Side-chain recognition in a minibinder for an ACB domain-containing protein

The target was an ACB domain-containing protein.

Target sequence: MVSAEFTAKADAVQNLTTKPSDDELLKLYGLYKQATVGDVNTDRPSAFDFKGKYKWDAWKALEGKSQEDAEAEYIEFASSLIEKYN

Starting minibinder: MKKLKRFLKRAKKLLKKVEKNGGIMTKKDAKEFDDLDDEIKDWFAKELEDELEKIKKSKNPKKNLKKFEDTTAELTKVMRELLLYKIWYFGNN

Modelled complex:
Amino acid sequence: MVSAEFTAKADAVQNLTTKPSDDELLKLYGLYKQATVGDVNTDRPSAFDFKGKYKWDAWKALEGKSQEDAEAEYIEFASSLIEKYN
Amino acid sequence: MKKLKRFLKRAKKLLKKVEKNGGIMTKKDAKEFDDLDDEIKDWFAKELEDELEKIKKSKNPKKNLKKFEDTTAELTKVMRELLLYKIWYFGNN
């Protein structure tokens, strides 16, 4: 279960007026999934399932990272993006 | 090859619509993206082998394979851009 700080940072990032870069968004997504779910638990989708493949690859890249560490890293990265794009 | 080009045209039209809307993806746009992505996935699952065989047996297989690869690469780029708009405006899953 993620902390109130994690939830607050996720909400704050969603309220940014500048859309983060492609790589920043996929990193946020991967960390969010690793923190909330843990290791990837689905099979890799088809190379032609575009809505699935990029999200899955971003999550898979974090396999092995504890949920606690992923949460801390998410909070840190989200905070940096809030500072960068405010 | 006709169907792949139609997918690319639909994807580009949707991206242009989002860009003209100030980079804001609506719920309707997100559903259109999802429908398009499902159609692309299904088409590749069912037709890819037949399409590649047609290319192999064509008069100019190297040229036709390059066209297929280039069109697929461009489709991938556009669909990735659309996905990132969807993630940004509609969040995680």

All structures and all gains or losses in binding were computational predictions, and none was checked by experiment.

The first step paired L84A with I87L in the binder's third helix and was predicted to improve binding. L84 had rested against target D22, L25 and L26, whereas alanine reached only D22. At position 87, isoleucine had touched target K55, but leucine lay against target L26 and Y29, plausibly better company for a hydrocarbon side chain. Other contacts shifted too, with binder D34 gaining a salt bridge to target K51 as binder D37 lost one. Neither mutation could be credited alone, and both entered the template, the best design so far and the basis for the next comparison.

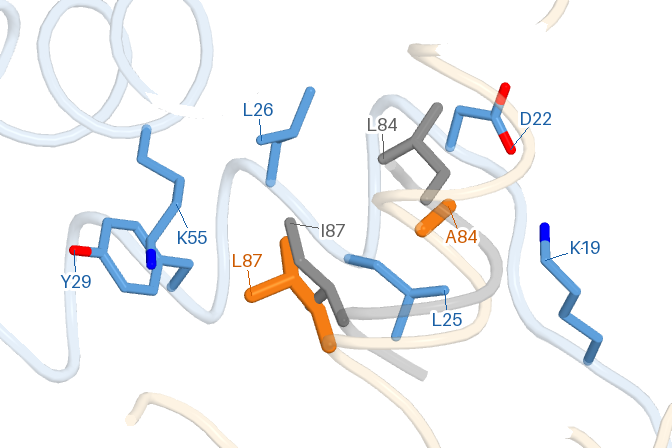
L84A and I87L, with old side chains in gray, new ones in orange, and target K19, D22, L25, L26, Y29 and K55 in blue. The close-ups each come from a single predicted structure, whose polar contacts are dashed; the description keeps to bonds found in a majority of the models.

F44D, in the second helix, was expected to make little difference. The phenylalanine had leaned on F48 in a target loop, and aspartate kept that contact while adding a hydrogen bond to target S46. Binder I40, W43 and T72 also came against F48, perhaps making up for the missing ring. The template kept F44.

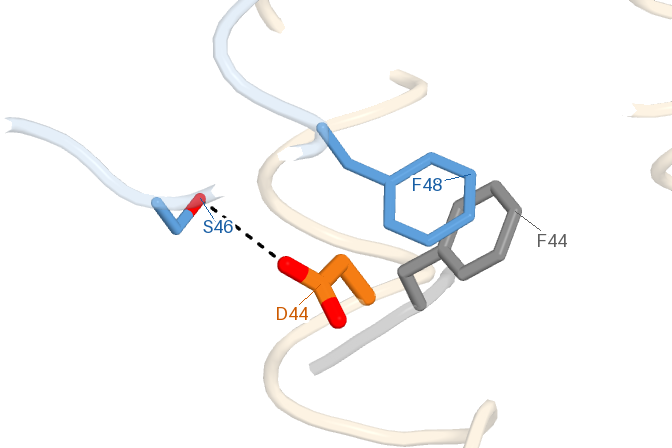
F44D beside target S46 and F48.

L83I, in the third helix, was predicted to impair binding severely. Leucine had fitted against target K51, Y54 and K55, where an aromatic ring and the hydrocarbon stems of two lysines offered a nonpolar surface. The variant could not be placed reliably on the target, so its contacts were unknown. Isoleucine has the same composition as leucine but branches nearer the backbone, which suggested that shape mattered here as well as hydrophobicity. L83 stayed.

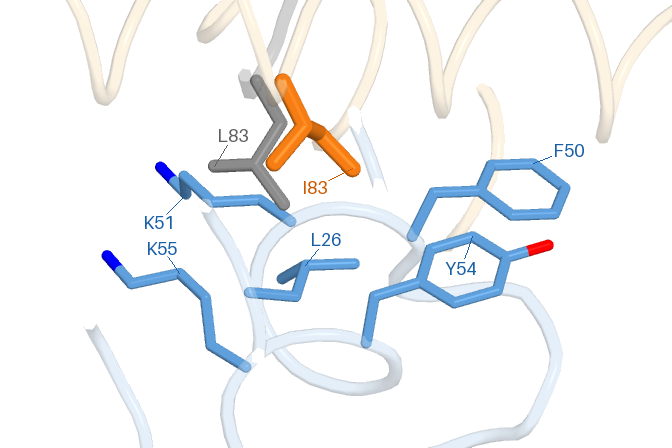
L83I among target L26, F50, K51, Y54 and K55.

The next step combined F44V in the second helix with R80D in the third, and was expected to hurt greatly. Binder F44 had touched target F48, while R80 had formed salt bridges with target D22 and D23 and lain against Y54. No dependable complex emerged for the variant. Putting a negative charge opposite two acidic residues was the likelier cause, especially as position 44 had tolerated aspartate, but R80D was not tested alone. Both mutations were dropped.

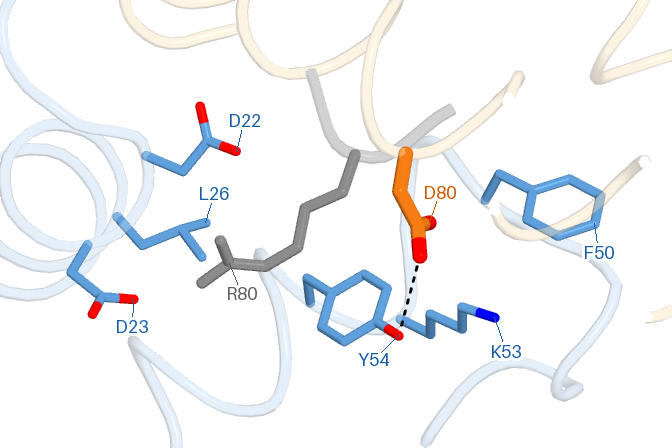
R80D with target D22, D23, L26, F50, K53 and Y54.

D37L, in the second helix, was predicted to impair binding sharply. The aspartate had sat close to the like charge of target D49, but it had also touched target K51 and hydrogen-bonded to its backbone. With leucine, the model found no convincing bound arrangement. Leucine's side chain cannot form hydrogen bonds, so losing that polar attachment probably outweighed any relief from repulsion. The template was unchanged.

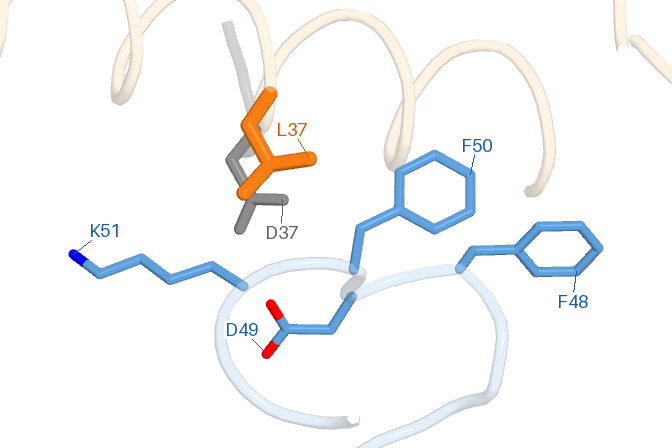
D37L next to target F48, D49, F50 and K51.

With I40L, one turn along the same helix, predicted binding stayed about level. Both side chains rested on target F50, and binder F44 gained a contact with that ring as binder L75 lost one. This site appeared less particular about branching than position 83. The mutation was not carried forward.

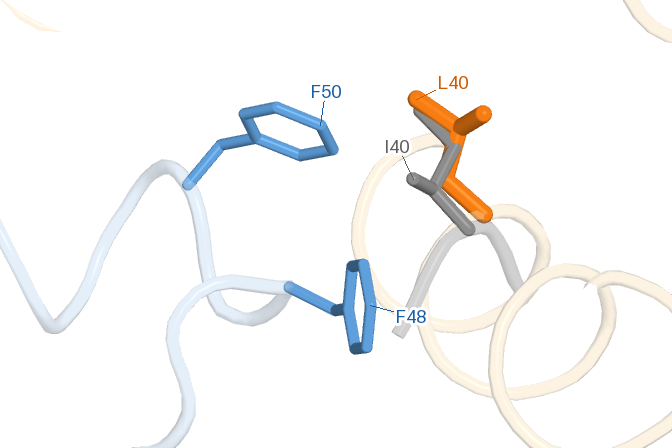
I40L alongside target F48 and F50.

A84M, in the third helix, was expected neither to help nor to hurt. Methionine kept alanine's contact with target D22 and extended to L26. Elsewhere, the salt bridge to target K51 passed from binder D34 to D38, and binder D37 met target F50, while binder L75 and T76 lost touch with target F50 and Y54, respectively. These gains and losses may have cancelled, and alanine remained.

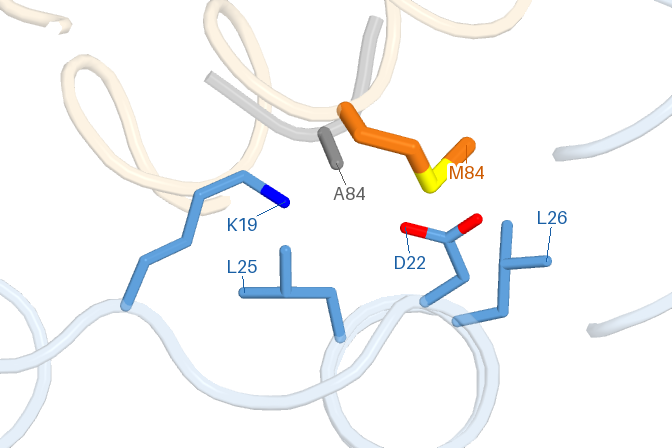
A84M near target K19, D22, L25 and L26.

The L48A mutation, in the binder's second helix, left predicted binding essentially unchanged. Leucine had reached target F48, whereas alanine made no lasting contact with the target. That particular contact therefore seemed to contribute little. The template retained leucine.

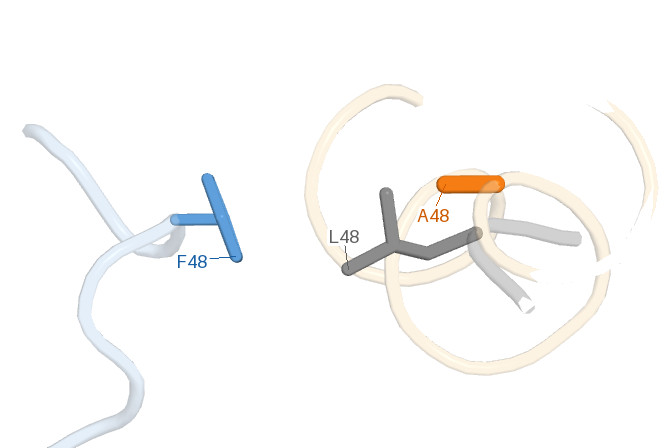
Binder L48A with target F48.

At the same position, L48M was predicted to have no appreciable effect. Methionine, flexible and nonpolar, lay against target F48 as leucine had. Similar results for three side chains pointed to a permissive position, and the template again stayed as it was.

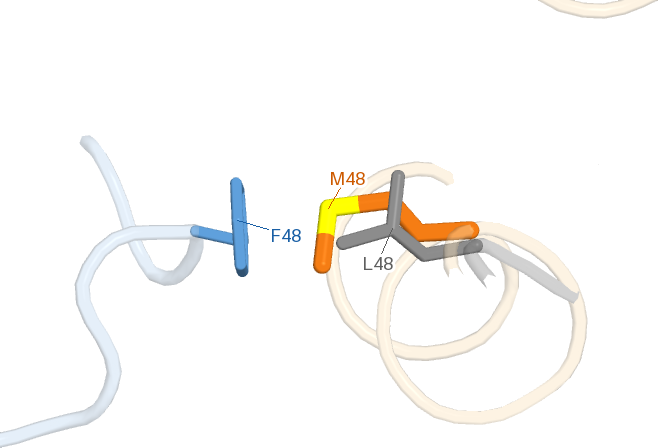
Binder L48M with target F48.

A84S in the third helix and N92Y in the binder's terminal loop were together expected to be neutral. Serine stayed against target D22 and added hydrogen bonds to it and to target K19. Tyrosine preserved asparagine's contacts with target Y29 and Y32, and also touched and hydrogen-bonded to target Y74. The added contacts brought no evident benefit, possibly because polar groups must give up bonds to water before bonding to each other. Neither mutation was kept.

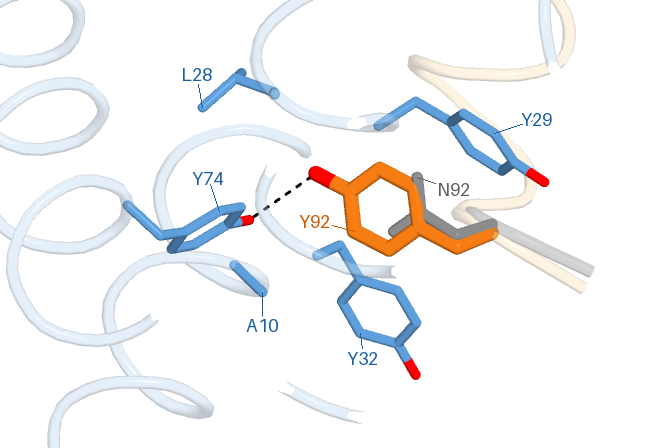
N92Y among target A10, L28, Y29, Y32 and Y74.

D37N, in the second helix, was predicted to improve binding. Where aspartate had placed a negative charge near target D49, asparagine formed a hydrogen bond to that residue. It kept the contact and backbone hydrogen bond with target K51 and added a bond to the backbone of target F50, although binder K41 lost its salt bridge to D49. Taken with the leucine result, this implied that the site favored a side chain able to hydrogen-bond without carrying a negative charge. N37 joined the template.

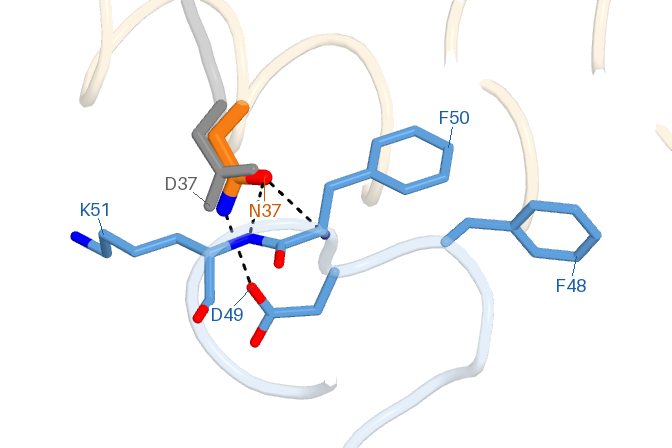
D37N next to target F48, D49, F50 and K51.

Little change in binding was predicted for N92V in the terminal loop. Valine met target Y29 and Y32, the same rings that asparagine had touched. Merely making this residue nonpolar was apparently not enough to matter, and the mutation was set aside.

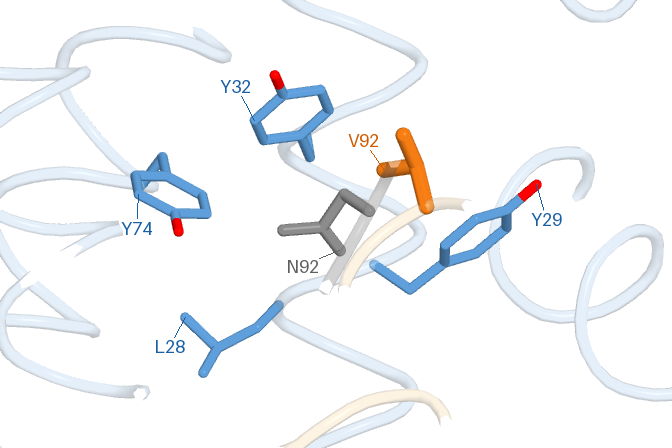
N92V with target L28, Y29, Y32 and Y74.

F33K and F44A, both in the second helix, were expected to hurt badly. Binder F33 had lain along target K51 and binder F44 against target F48, and the variant yielded no trustworthy complex. A lysine at 33 might have repelled K51, while alanine at 44 offered much less surface to F48. The earlier tolerance of F44D cast more suspicion on F33K, without separating the two effects. Both phenylalanines stayed.

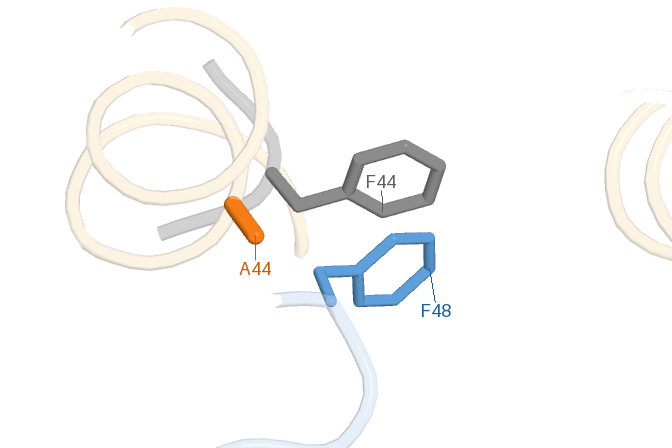
F44A beside target F48.

For A84V with L87F, in the third helix, the prediction was greatly impaired binding. Alanine had touched target D22, and leucine had fitted against target L26 and Y29. How the larger replacements sat could not be determined. The rigid ring may have crowded the site at 87, since position 84 had accepted methionine and serine. Valine, however, branches close to the backbone and could have caused trouble of its own. The pair was discarded.

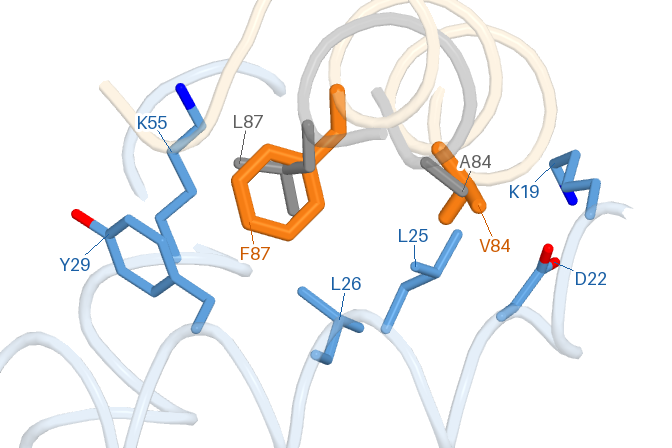
L87F and A84V with target K19, D22, L25, L26, Y29 and K55.

W88F in the third helix, combined with N92F in the terminal loop, was expected to help. Tryptophan had touched target L16, T18, K19, P20 and L25 and hydrogen-bonded to the backbone of target V13. Phenylalanine gave up that bond and the T18 contact but held the rest. At 92, the new ring kept target Y29 and Y32 and also reached L28. A better fit at 88, broader nonpolar contact at 92, or both could have accounted for the gain. The two mutations entered the template together.

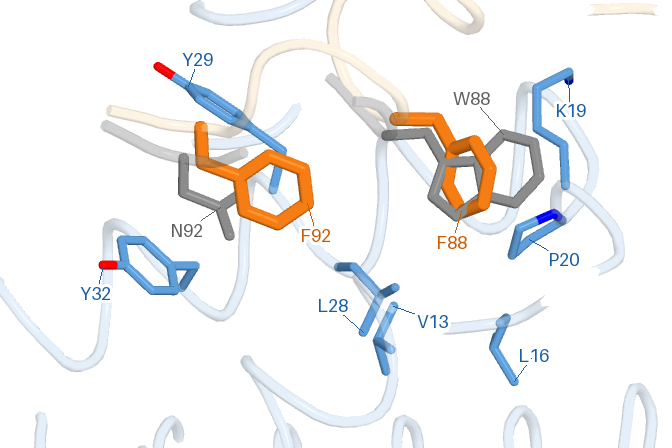
W88F and N92F with target V13, L16, K19, P20, L28, Y29 and Y32.

F88Q was then predicted to impair binding. Glutamine made hydrogen bonds to the backbone of target V13 and Q14 and still touched K19, but it lost the ring's contacts with target L16, P20 and L25. Binder T76 also parted from target Y54. Covering the nonpolar patch seemed to be worth more than bonding to the nearby backbone, and F88 was retained.

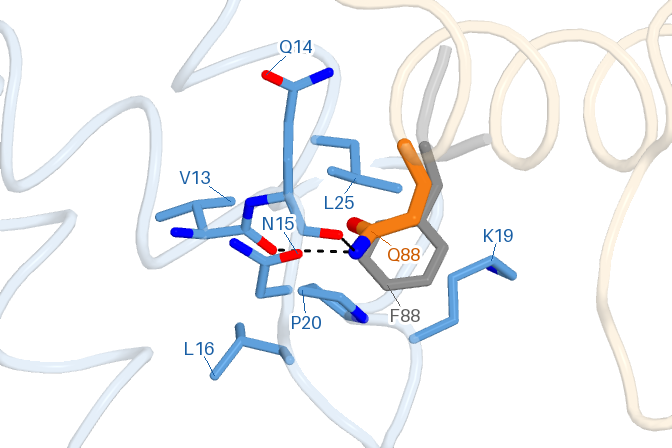
F88Q among target V13, Q14, N15, L16, K19, P20 and L25.

T76G, within the third helix, was predicted to improve binding. Threonine had touched target F50 and Y54, and with the side chain gone, the binder's backbone hydrogen-bonded to Y54. Binder T72 also reached target F48, and binder E81 no longer sat near the like charge of target D22. Glycine usually destabilizes a helix, but here it may have let the two surfaces settle together more favorably. G76 became part of the template.

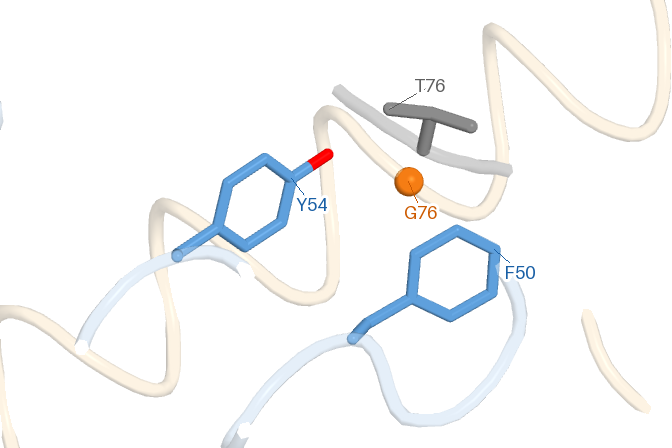
T76G beside target F50 and Y54.

F88S in the third helix and N93I at the binder's C-terminus were together expected to hurt. In this template F88 had contacted target Q14, L16, K19, P20 and L25, of which serine kept only K19 and L25. Binder N93 had hydrogen-bonded to target Y32, which isoleucine merely grazed. The reduced coverage at 88 echoed the glutamine result, though the lost hydrogen bond may also have contributed. Neither mutation was adopted.

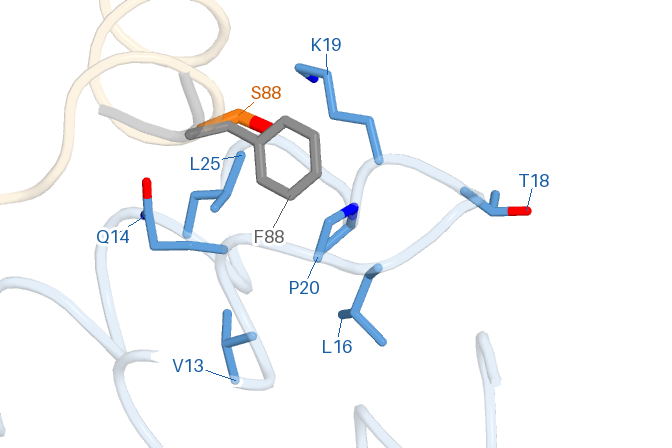
F88S among target V13, Q14, L16, T18, K19, P20 and L25.

The best design of the series carried D37N, T76G, L84A, I87L, W88F and N92F. It was predicted to bind far better than the starting minibinder, and its interface was modelled with confidence.

Final sequence: MKKLKRFLKRAKKLLKKVEKNGGIMTKKDAKEFDDLNDEIKDWFAKELEDELEKIKKSKNPKKNLKKFEDTTAELGKVMRELLAYKLFYFGFN

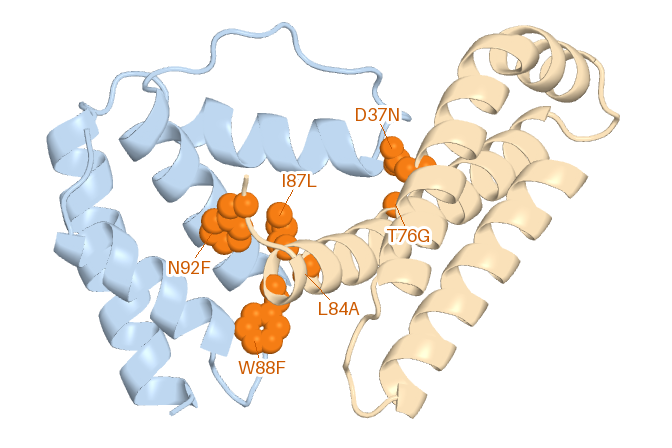
The whole final complex, with the target in pale blue, the binder in pale orange, and side chains that differ from the start as orange spheres.

Overall, the predictions favored a binder whose third helix and terminal loop presented well-fitted nonpolar side chains. These were leucine at 83 against target K51 and K55, leucine at 87 against target L26 and Y29, an aromatic ring at 88 over target L16, P20 and L25, and phenylalanine at 92 against target L28, Y29 and Y32. The choices of L87, F92 and phenylalanine over tryptophan at 88 rested on paired mutations. Glycine was preferred to threonine at 76, next to target Y54, and alanine sufficed at 84.

Among polar contacts, the predictions favored a neutral hydrogen-bonding residue at binder position 37, facing target D49 and the backbone of F50 and K51. The best design also kept R80 opposite the target's acidic D22 and D23, and F33 and D34 against target K51. Binder positions 40, 44 and 48, around target F48 and F50, tolerated the single mutations tried. The predictions disfavored leucine at 37, isoleucine at 83 and a polar replacement for the ring at 88. On the less certain evidence of paired mutations, they also argued against an acid at 80, a lysine at 33, and valine at 84 combined with phenylalanine at 87.